# Mutating a minibinder against a uracil-DNA glycosylase-like protein

The target is a uracil-DNA glycosylase-like domain-containing protein from Gammaproteobacteria.

Target sequence: METLPDYLEHHLRIVSIGLNPSTVSVKAGYYFANPRNRFWQALNGSRLVDEKLRPGEAAMQALFMKYNIGFTDLVKRPTRMGNELRAADFRAGAPVLKEKILNYQPGLAWFHGKVTYKNYLKYAEGLDKEIPWGVQKYFIGKTHVFVTPNPSPANARYSIEDLIKFYNEMVSYQIRELFGFGTR

Starting binder: SPLKSLLRLKNLVRTYGKDYLYYLENEGIIPGDSPEEHQEKIEETKAFLVEINEEIARVEEAIAA

This is the structural model for those sequences.
Amino acid sequence: METLPDYLEHHLRIVSIGLNPSTVSVKAGYYFANPRNRFWQALNGSRLVDEKLRPGEAAMQALFMKYNIGFTDLVKRPTRMGNELRAADFRAGAPVLKEKILNYQPGLAWFHGKVTYKNYLKYAEGLDKEIPWGVQKYFIGKTHVFVTPNPSPANARYSIEDLIKFYNEMVSYQIRELFGFGTR
Amino acid sequence: SPLKSLLRLKNLVRTYGKDYLYYLENEGIIPGDSPEEHQEKIEETKAFLVEINEEIARVEEAIAA
């Protein structure tokens, strides 16, 4: 297995978009598998799920089938650390990610980290913008964009509790847009 | 698989329904709604969630067969 598979299909509520797979996660066979990564603890404490999922391939299937959460990356090339990525990686990966989102049209594209979204904008949209946390001005087709802090251990600035707050804000935003508040 | 696609669609609808119910119960009355309309939406959403859960269970049984 050279990289993590994409979990992409129609009828997805959210697609999770990481920077790129770590070599730890590729070896383990599921997303965010580094024991120091805060994704699974934050997910399990958030409104994105209504049960506690044990990290692993079965949890990936549950997220995909039961919770309609897909998974992909901006760059599919695995590295040991994210700082090993170069401009050529983003140039190759960003247009492909855009086409995936346009094809499947999930409700929301969930970017993990401002670096991830900034490089998407630069290499897929030709934009160089300051990236706020949360809701973004630009859509990918009809897909809304939301940016939360990267849960990677390399990003120690945001606690599990901080991440849970962001994930819950994302759920609330999506509901407001879908069920009449967004169409006011 | 047609059954798996159907399951994913029904799960999506249920997920949005659960999130909507949570919003109504915890985040306040939608602008423009009366308290009576708000309570009606809560009751309707709960009834919908009962129905969709039964539908999902039937699809899951069909997939397992």

All structures and binding outcomes here are a model's predictions, not measurements.

## 1. Binder Arg8 and Leu12

This step puts glutamate in place of Arg8 and valine in place of Leu12, both in the first helix. Arg8 rests against the target's Glu9 and Met65, Leu12 against its His11 and Arg13, and both make backbone hydrogen bonds with its Asn68. How does this compare with the starting design?

Computed binding goes down sharply. Glu8 brings a negative charge near the target's Glu9, and Val12 only grazes His11 and Asn68. Repulsion and looser packing may both contribute. The starting design remains the best design so far.

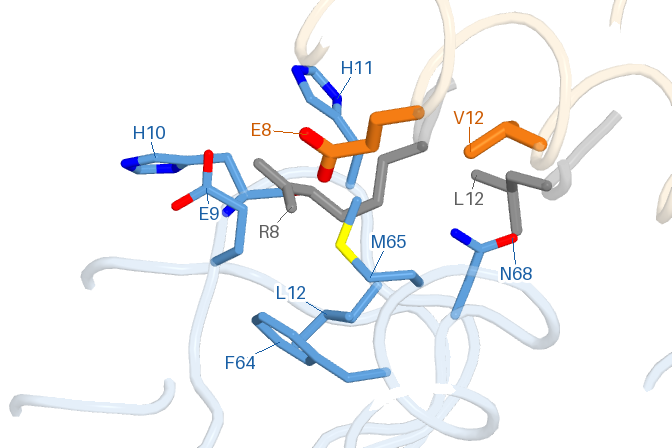
Glutamate at 8 and valine at 12 near target Glu9, His11, Met65 and Asn68, with old side chains gray, new ones orange and target residues blue. Throughout, dashed lines are the polar contacts of just the one model drawn; the text follows the consensus of the predictions, so the two can differ.

## 2. Binder Leu9 and Asp19

Leu9 touches the target's His11, while Asp19 forms a salt bridge with its Arg13 and contacts Val171 and Ile175. What happens with glutamine in place of Leu9 and valine in place of Asp19?

Predicted affinity falls, and neither mutation is kept. Gln9 still reaches His11, but uncharged Val19 retains only Ile175. The binder's Glu27 also loses its bonds to target Arg47 and Ser172. Lost charge pairing is a possible cause.

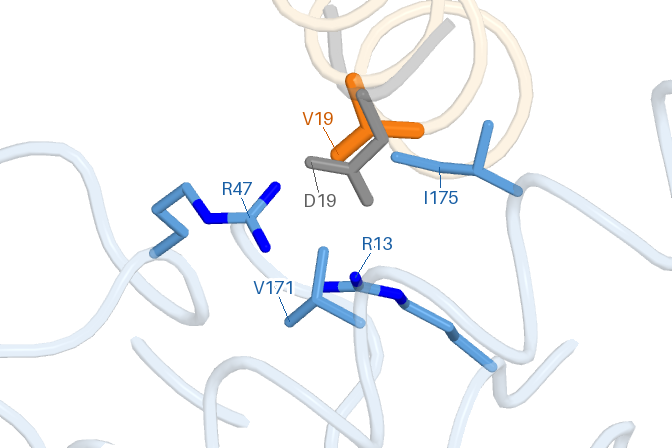
Valine at 19 with target Arg13, Val171 and Ile175.

## 3. Binder Ser5

Ser5, early in the first helix, just brushes the target's His11. What does arginine in place of Ser5 do?

It is predicted to diminish binding greatly, so serine stays. The model finds no reliable placement for the binder, leaving no contacts to explain the loss. A long, charged side chain may simply not fit here.

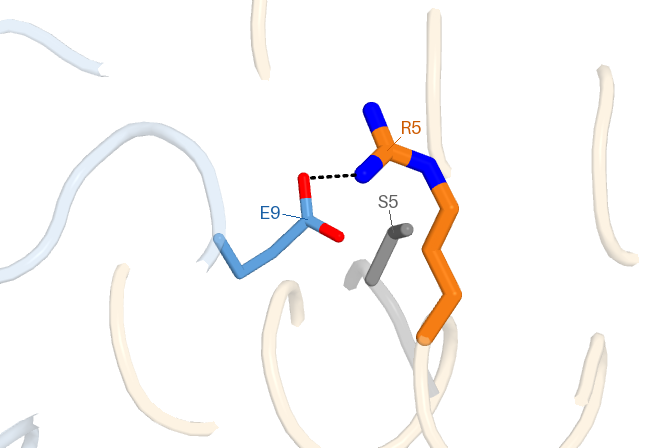
Arginine at 5 with target Glu9.

## 4. Binder Leu9 and Asn11

Leu9 lies against the target's His11. Asn11 hydrogen-bonds to the backbone of target Met65 and touches Lys66. How does the design fare with asparagine in place of Leu9 and leucine in place of Asn11?

The pair is predicted to impair binding and is dropped. Asn9 loses His11, and Leu11 keeps Lys66 but has no polar group for the hydrogen bond. The binder's Lys4 and Leu7 slip off Met65, and its Arg8 trades the bond with Asn68 for one to Phe64's backbone. This end of the helix appears less well seated.

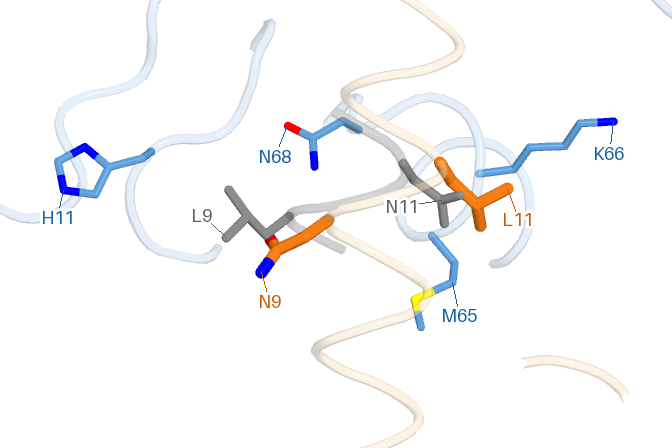
Asparagine at 9 and leucine at 11 with target His11, Met65 and Lys66.

## 5. Binder Tyr16

Tyr16, in the first helix, spreads across the target's Arg13, Gln174, Leu178 and Phe179. What follows from asparagine in place of Tyr16?

Computed binding goes up, making this the best design so far. Asn16 only skims Leu178 and Phe179, while the binder's Tyr23 gains contact with Phe179. Elsewhere, binder Glu27 lets go of Arg47 and Ser172, and binder Arg14 nears the like-charged Lys66. These contacts do not readily explain the gain; perhaps removing the bulky ring lets the helix settle better.

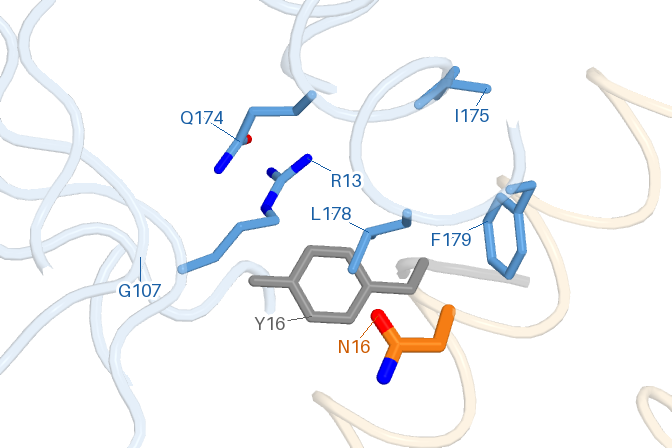
Asparagine at 16 with target Arg13, Gln174, Leu178 and Phe179.

## 6. Binder Leu12 and Arg14

In the Asn16 design, Leu12 contacts the target's His11 and Asn68, and Arg14 sits near its positively charged Lys66. What comes of valine in place of Leu12 and alanine in place of Arg14?

Predicted affinity falls, so both are set aside. Ala14 makes no lasting contact. Val12 still touches Asn68 but loses His11 and the backbone hydrogen bond, and the binder's Arg8 loses its own bond to Asn68. Valine may be too short, though alanine could share the blame.

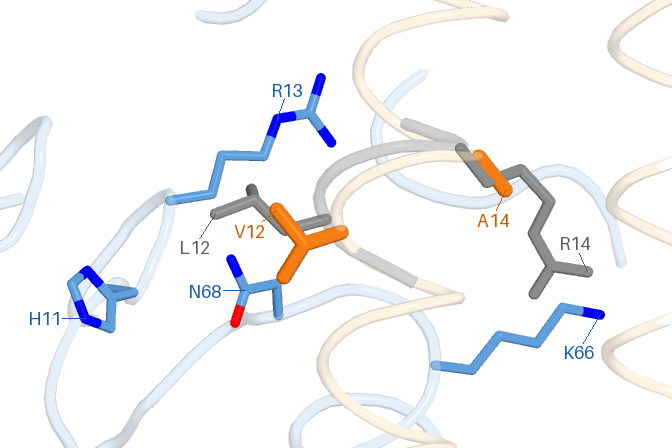
Valine at 12 and alanine at 14 with target His11, Lys66 and Asn68.

## 7. Binder Lys18 and Glu27

Lys18 forms a salt bridge with the target's Asp50, and Glu27, in the loop after the first helix, now forms one with its Arg176. What is the effect of methionine in place of Lys18 and aspartate in place of Glu27?

Computed binding goes down, and the Asn16 design stands. Met18 touches Asp50 without a charge to pair with it, and the shorter Asp27 scarcely reaches Arg176. Losing either salt bridge could account for the result.

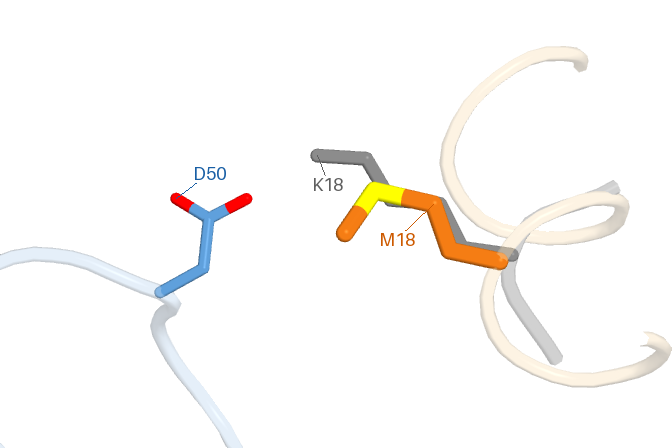
Methionine at 18 with target Asp50.

## 8. Binder Ile30 and Thr45

Neither Ile30, in the loop, nor Thr45, in the second helix, has a consistent contact with the target in the best design so far. What about lysine in place of Ile30 and valine in place of Thr45?

Together they are predicted to boost binding, and both join Asn16 in the best design so far. Lys30 only grazes the target's Arg184, and Val45 stays off the interface. The contacts offer no explanation, and neither mutation can be credited alone.

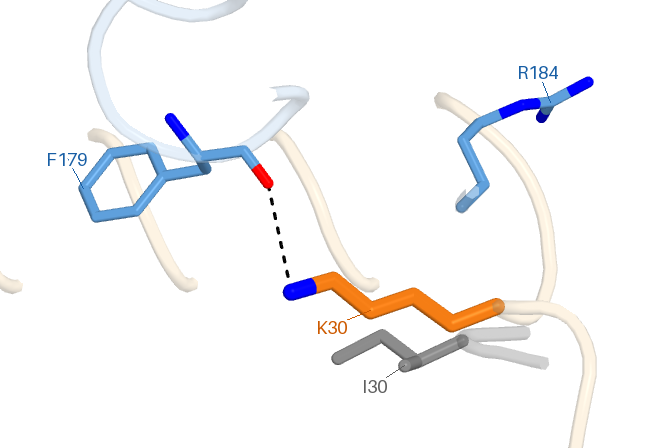
Lysine at 30 with target Phe179 and Arg184.

## 9. Binder Pro31

Pro31, in the loop, has no persistent target contact. Does valine in place of Pro31 change anything?

Predicted affinity holds about level, and proline is retained. Val31 also stays clear of the target, which suggests that proline's rigid ring is not essential here.

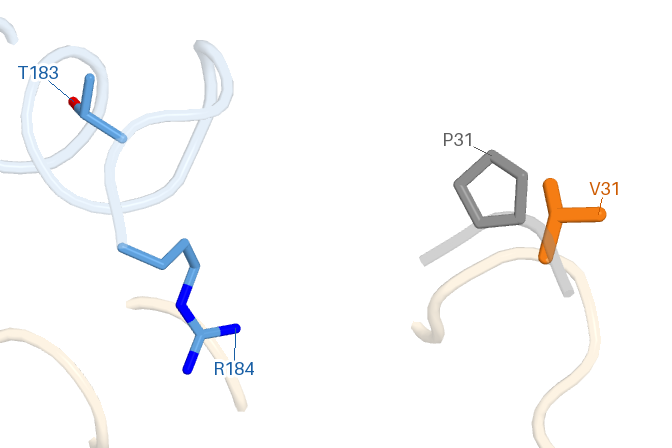
Valine at 31 with target Thr183 and Arg184.

## 10. Binder Asp19 and Tyr23

Asp19 now touches the target's Ile175, and Tyr23, late in the first helix, covers its Ile175, Phe179 and Gly180. What results from asparagine in place of Asp19 and glutamate in place of Tyr23?

Predicted affinity falls steeply, and the pair is discarded. Asn19 keeps Ile175. Glu23 forms salt bridges with target Arg47 and Arg176 and a hydrogen bond with Ser172, but leaves Phe179 and Gly180. The new polar contacts apparently cannot replace an aromatic ring on a hydrophobic patch, although Asn19 may also contribute.

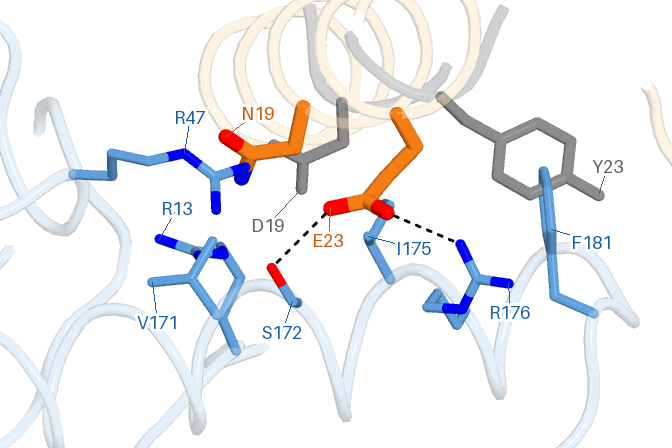
Asparagine at 19 and glutamate at 23 with target Arg47, Ser172, Ile175 and Arg176.

## 11. Binder Leu12

In the best design so far, Leu12 nestles against the target's His11, Arg13 and Asn68, with a backbone hydrogen bond to Asn68. How does methionine in place of Leu12 fare?

This mutation alone is predicted to impair binding severely, so leucine stays. Met12 keeps His11, Asn68 and the hydrogen bond but loses Arg13. Both residues are hydrophobic, so the site probably depends on leucine's particular branched shape.

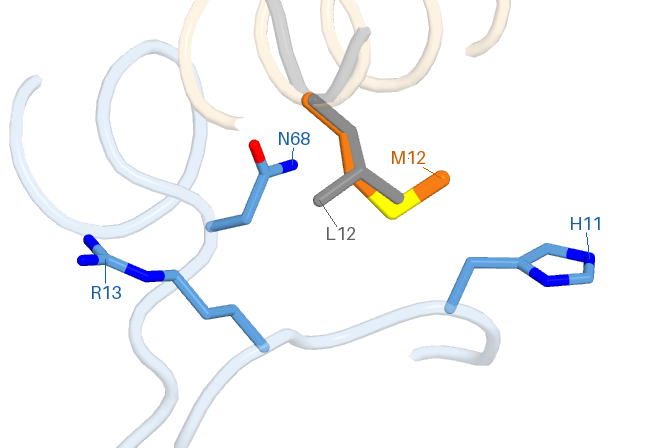
Methionine at 12 with target His11, Arg13 and Asn68.

## 12. Binder Leu12 and Pro31

Leu12 again starts against target His11, Arg13 and Asn68, while Pro31 has no regular partner. What if methionine in place of Leu12 is combined with valine in place of Pro31?

Computed binding goes far down, and neither is adopted. Met12 keeps its backbone bond but packs only against His11, which the binder's Leu9 no longer touches. Val31 makes no contact and was neutral alone, so methionine is the likely cause.

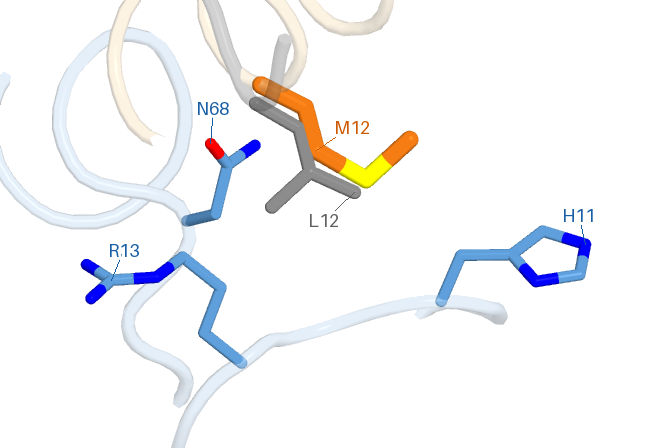
Methionine at 12 in the double mutant, with target His11, Arg13 and Asn68.

## 13. Binder Tyr23

Tyr23 lies over the target's Ile175, Phe179 and Gly180. What does glutamate in place of Tyr23 do by itself?

It is predicted to diminish binding heavily, and tyrosine is kept. The binder shifts, and Glu23 holds no stable contact, not even the salt bridges of step 10. This supports the idea that the ring anchors this end of the helix.

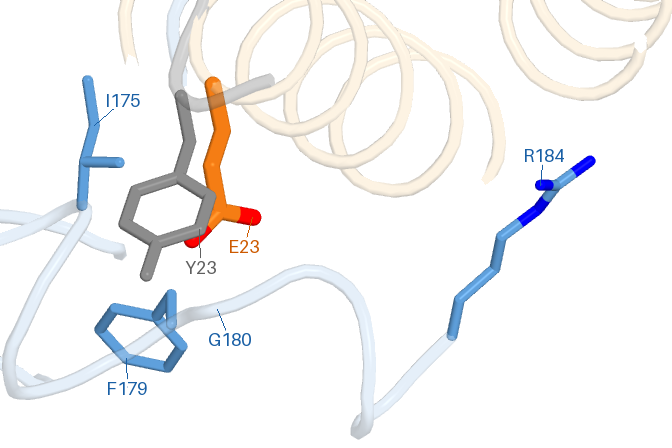
Glutamate at 23 with target Ile175, Phe179 and Gly180.

## 14. Binder Thr15 and Lys18

Thr15 leans on the target's Arg13, and Lys18 pairs with its Asp50. What happens with serine in place of Thr15 and proline in place of Lys18?

Predicted affinity falls a long way, and both are rejected. No dependable binding arrangement emerges. Proline removes the charge and tends to break helices, making it a natural suspect, but serine's lost methyl group may matter too.

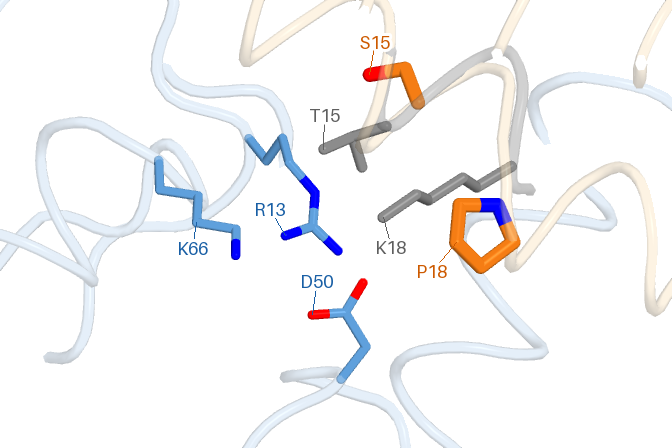
Serine at 15 and proline at 18, overlaid on the earlier design's pose, with target Arg13 and Asp50.

## 15. Binder Leu12 and Lys18

Leu12 sits among the target's His11, Arg13 and Asn68, and Lys18 bridges to its Asp50. How do isoleucine in place of Leu12 and glutamate in place of Lys18 perform?

They are predicted to impair binding drastically and are not kept. The model cannot place this binder with confidence. Glu18 could repel Asp50, and isoleucine, which branches nearer the backbone than leucine, could fit poorly.

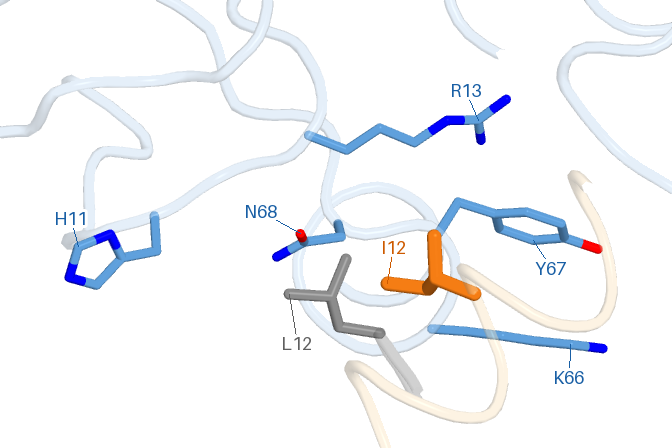
Isoleucine at 12 with target His11, Arg13 and Asn68.

## 16. Binder Asn26

Asn26 ends the first helix and has no sustained target contact. What does isoleucine in place of Asn26 bring?

Computed binding goes down, so asparagine remains. Ile26 does not engage the target either, and the contacts leave the loss unexplained. Isoleucine may suit the end of a helix less well.

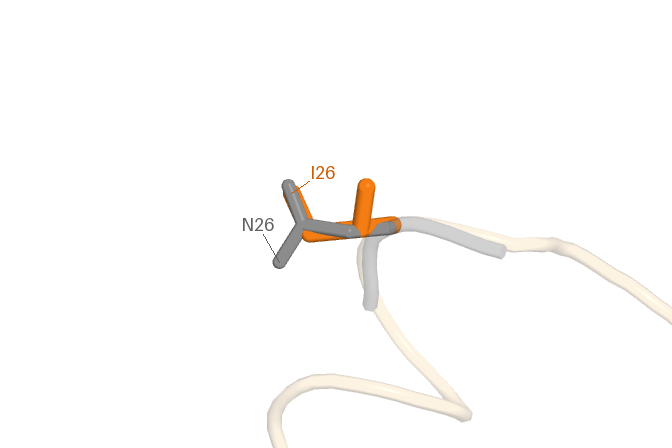
Isoleucine at 26, with no target residue close enough to show.

## 17. Binder Arg14

Arg14 lies near the target's Lys66, which carries the same charge. What is the effect of serine in place of Arg14?

Predicted affinity falls, and arginine stays. Ser14 removes the like-charge pairing but makes no lasting contact. Arginine may support the helix or contribute in a way the contacts miss, which would also fit the alanine variant of step 6.

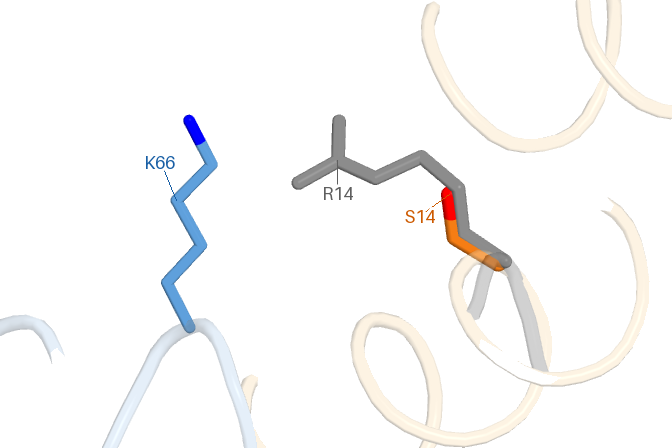
Serine at 14 with target Lys66.

## 18. Binder Pro31

Pro31 still has no regular partner on the target. How does histidine in place of Pro31 compare?

Computed binding is essentially unchanged, and proline stays. His31 makes no consistent contact, although the binder's Lys30 now touches target Thr183. As with valine, this loop position seems tolerant.

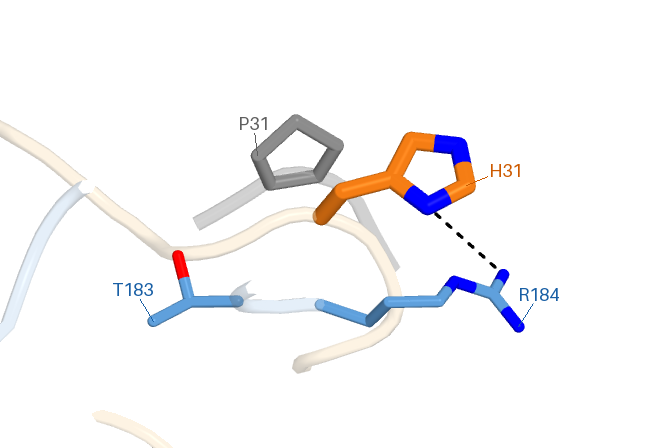
Histidine at 31 with target Thr183 and Arg184.

## What this target wants from a binder

The best design overall comes from step 8, with asparagine in place of Tyr16, lysine in place of Ile30 and valine in place of Thr45. Its predicted affinity is far above the starting design's, and its interface is modelled with confidence.

Final binder: SPLKSLLRLKNLVRTNGKDYLYYLENEGIKPGDSPEEHQEKIEEVKAFLVEINEEIARVEEAIAA

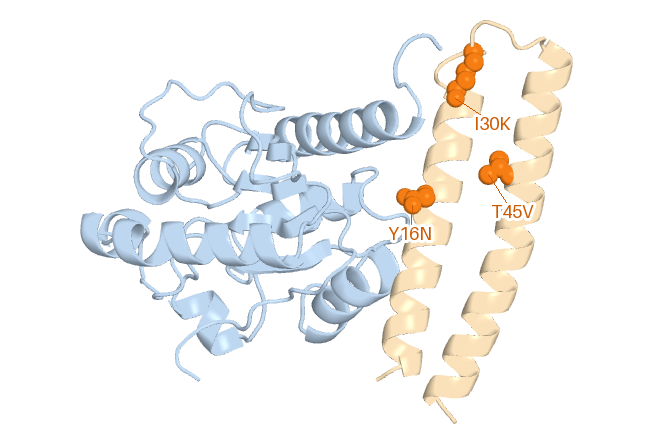
The whole final complex, with the target pale blue, the binder pale orange and side chains that differ from the start as orange spheres.

The predictions favor an interface carried by the binder's first helix. The clearest preferences are leucine at 12, against target His11, Arg13 and Asn68, and aromatic tyrosine at 23, over target Ile175, Phe179 and Gly180. They also prefer the smaller asparagine to tyrosine at 16.

Paired mutations suggest, less firmly, keeping positive charges at binder positions 8 and 18, facing target Glu9 and Asp50. They likewise point to Leu9 against target His11 and to Asn11 for its hydrogen bond with target Met65. The binder's Lys4, Leu7, Tyr20 and Tyr22 add packing but were never varied. Lys30 and Val45 are favored as a pair, while position 31 accepts valine or histidine.

The predictions argue against methionine, and probably valine or isoleucine, at binder position 12. They also disfavor glutamate at 23, arginine at 5, serine at 14 and isoleucine at 26, and probably an acid at 8 or 18 and proline in the middle of the binding helix.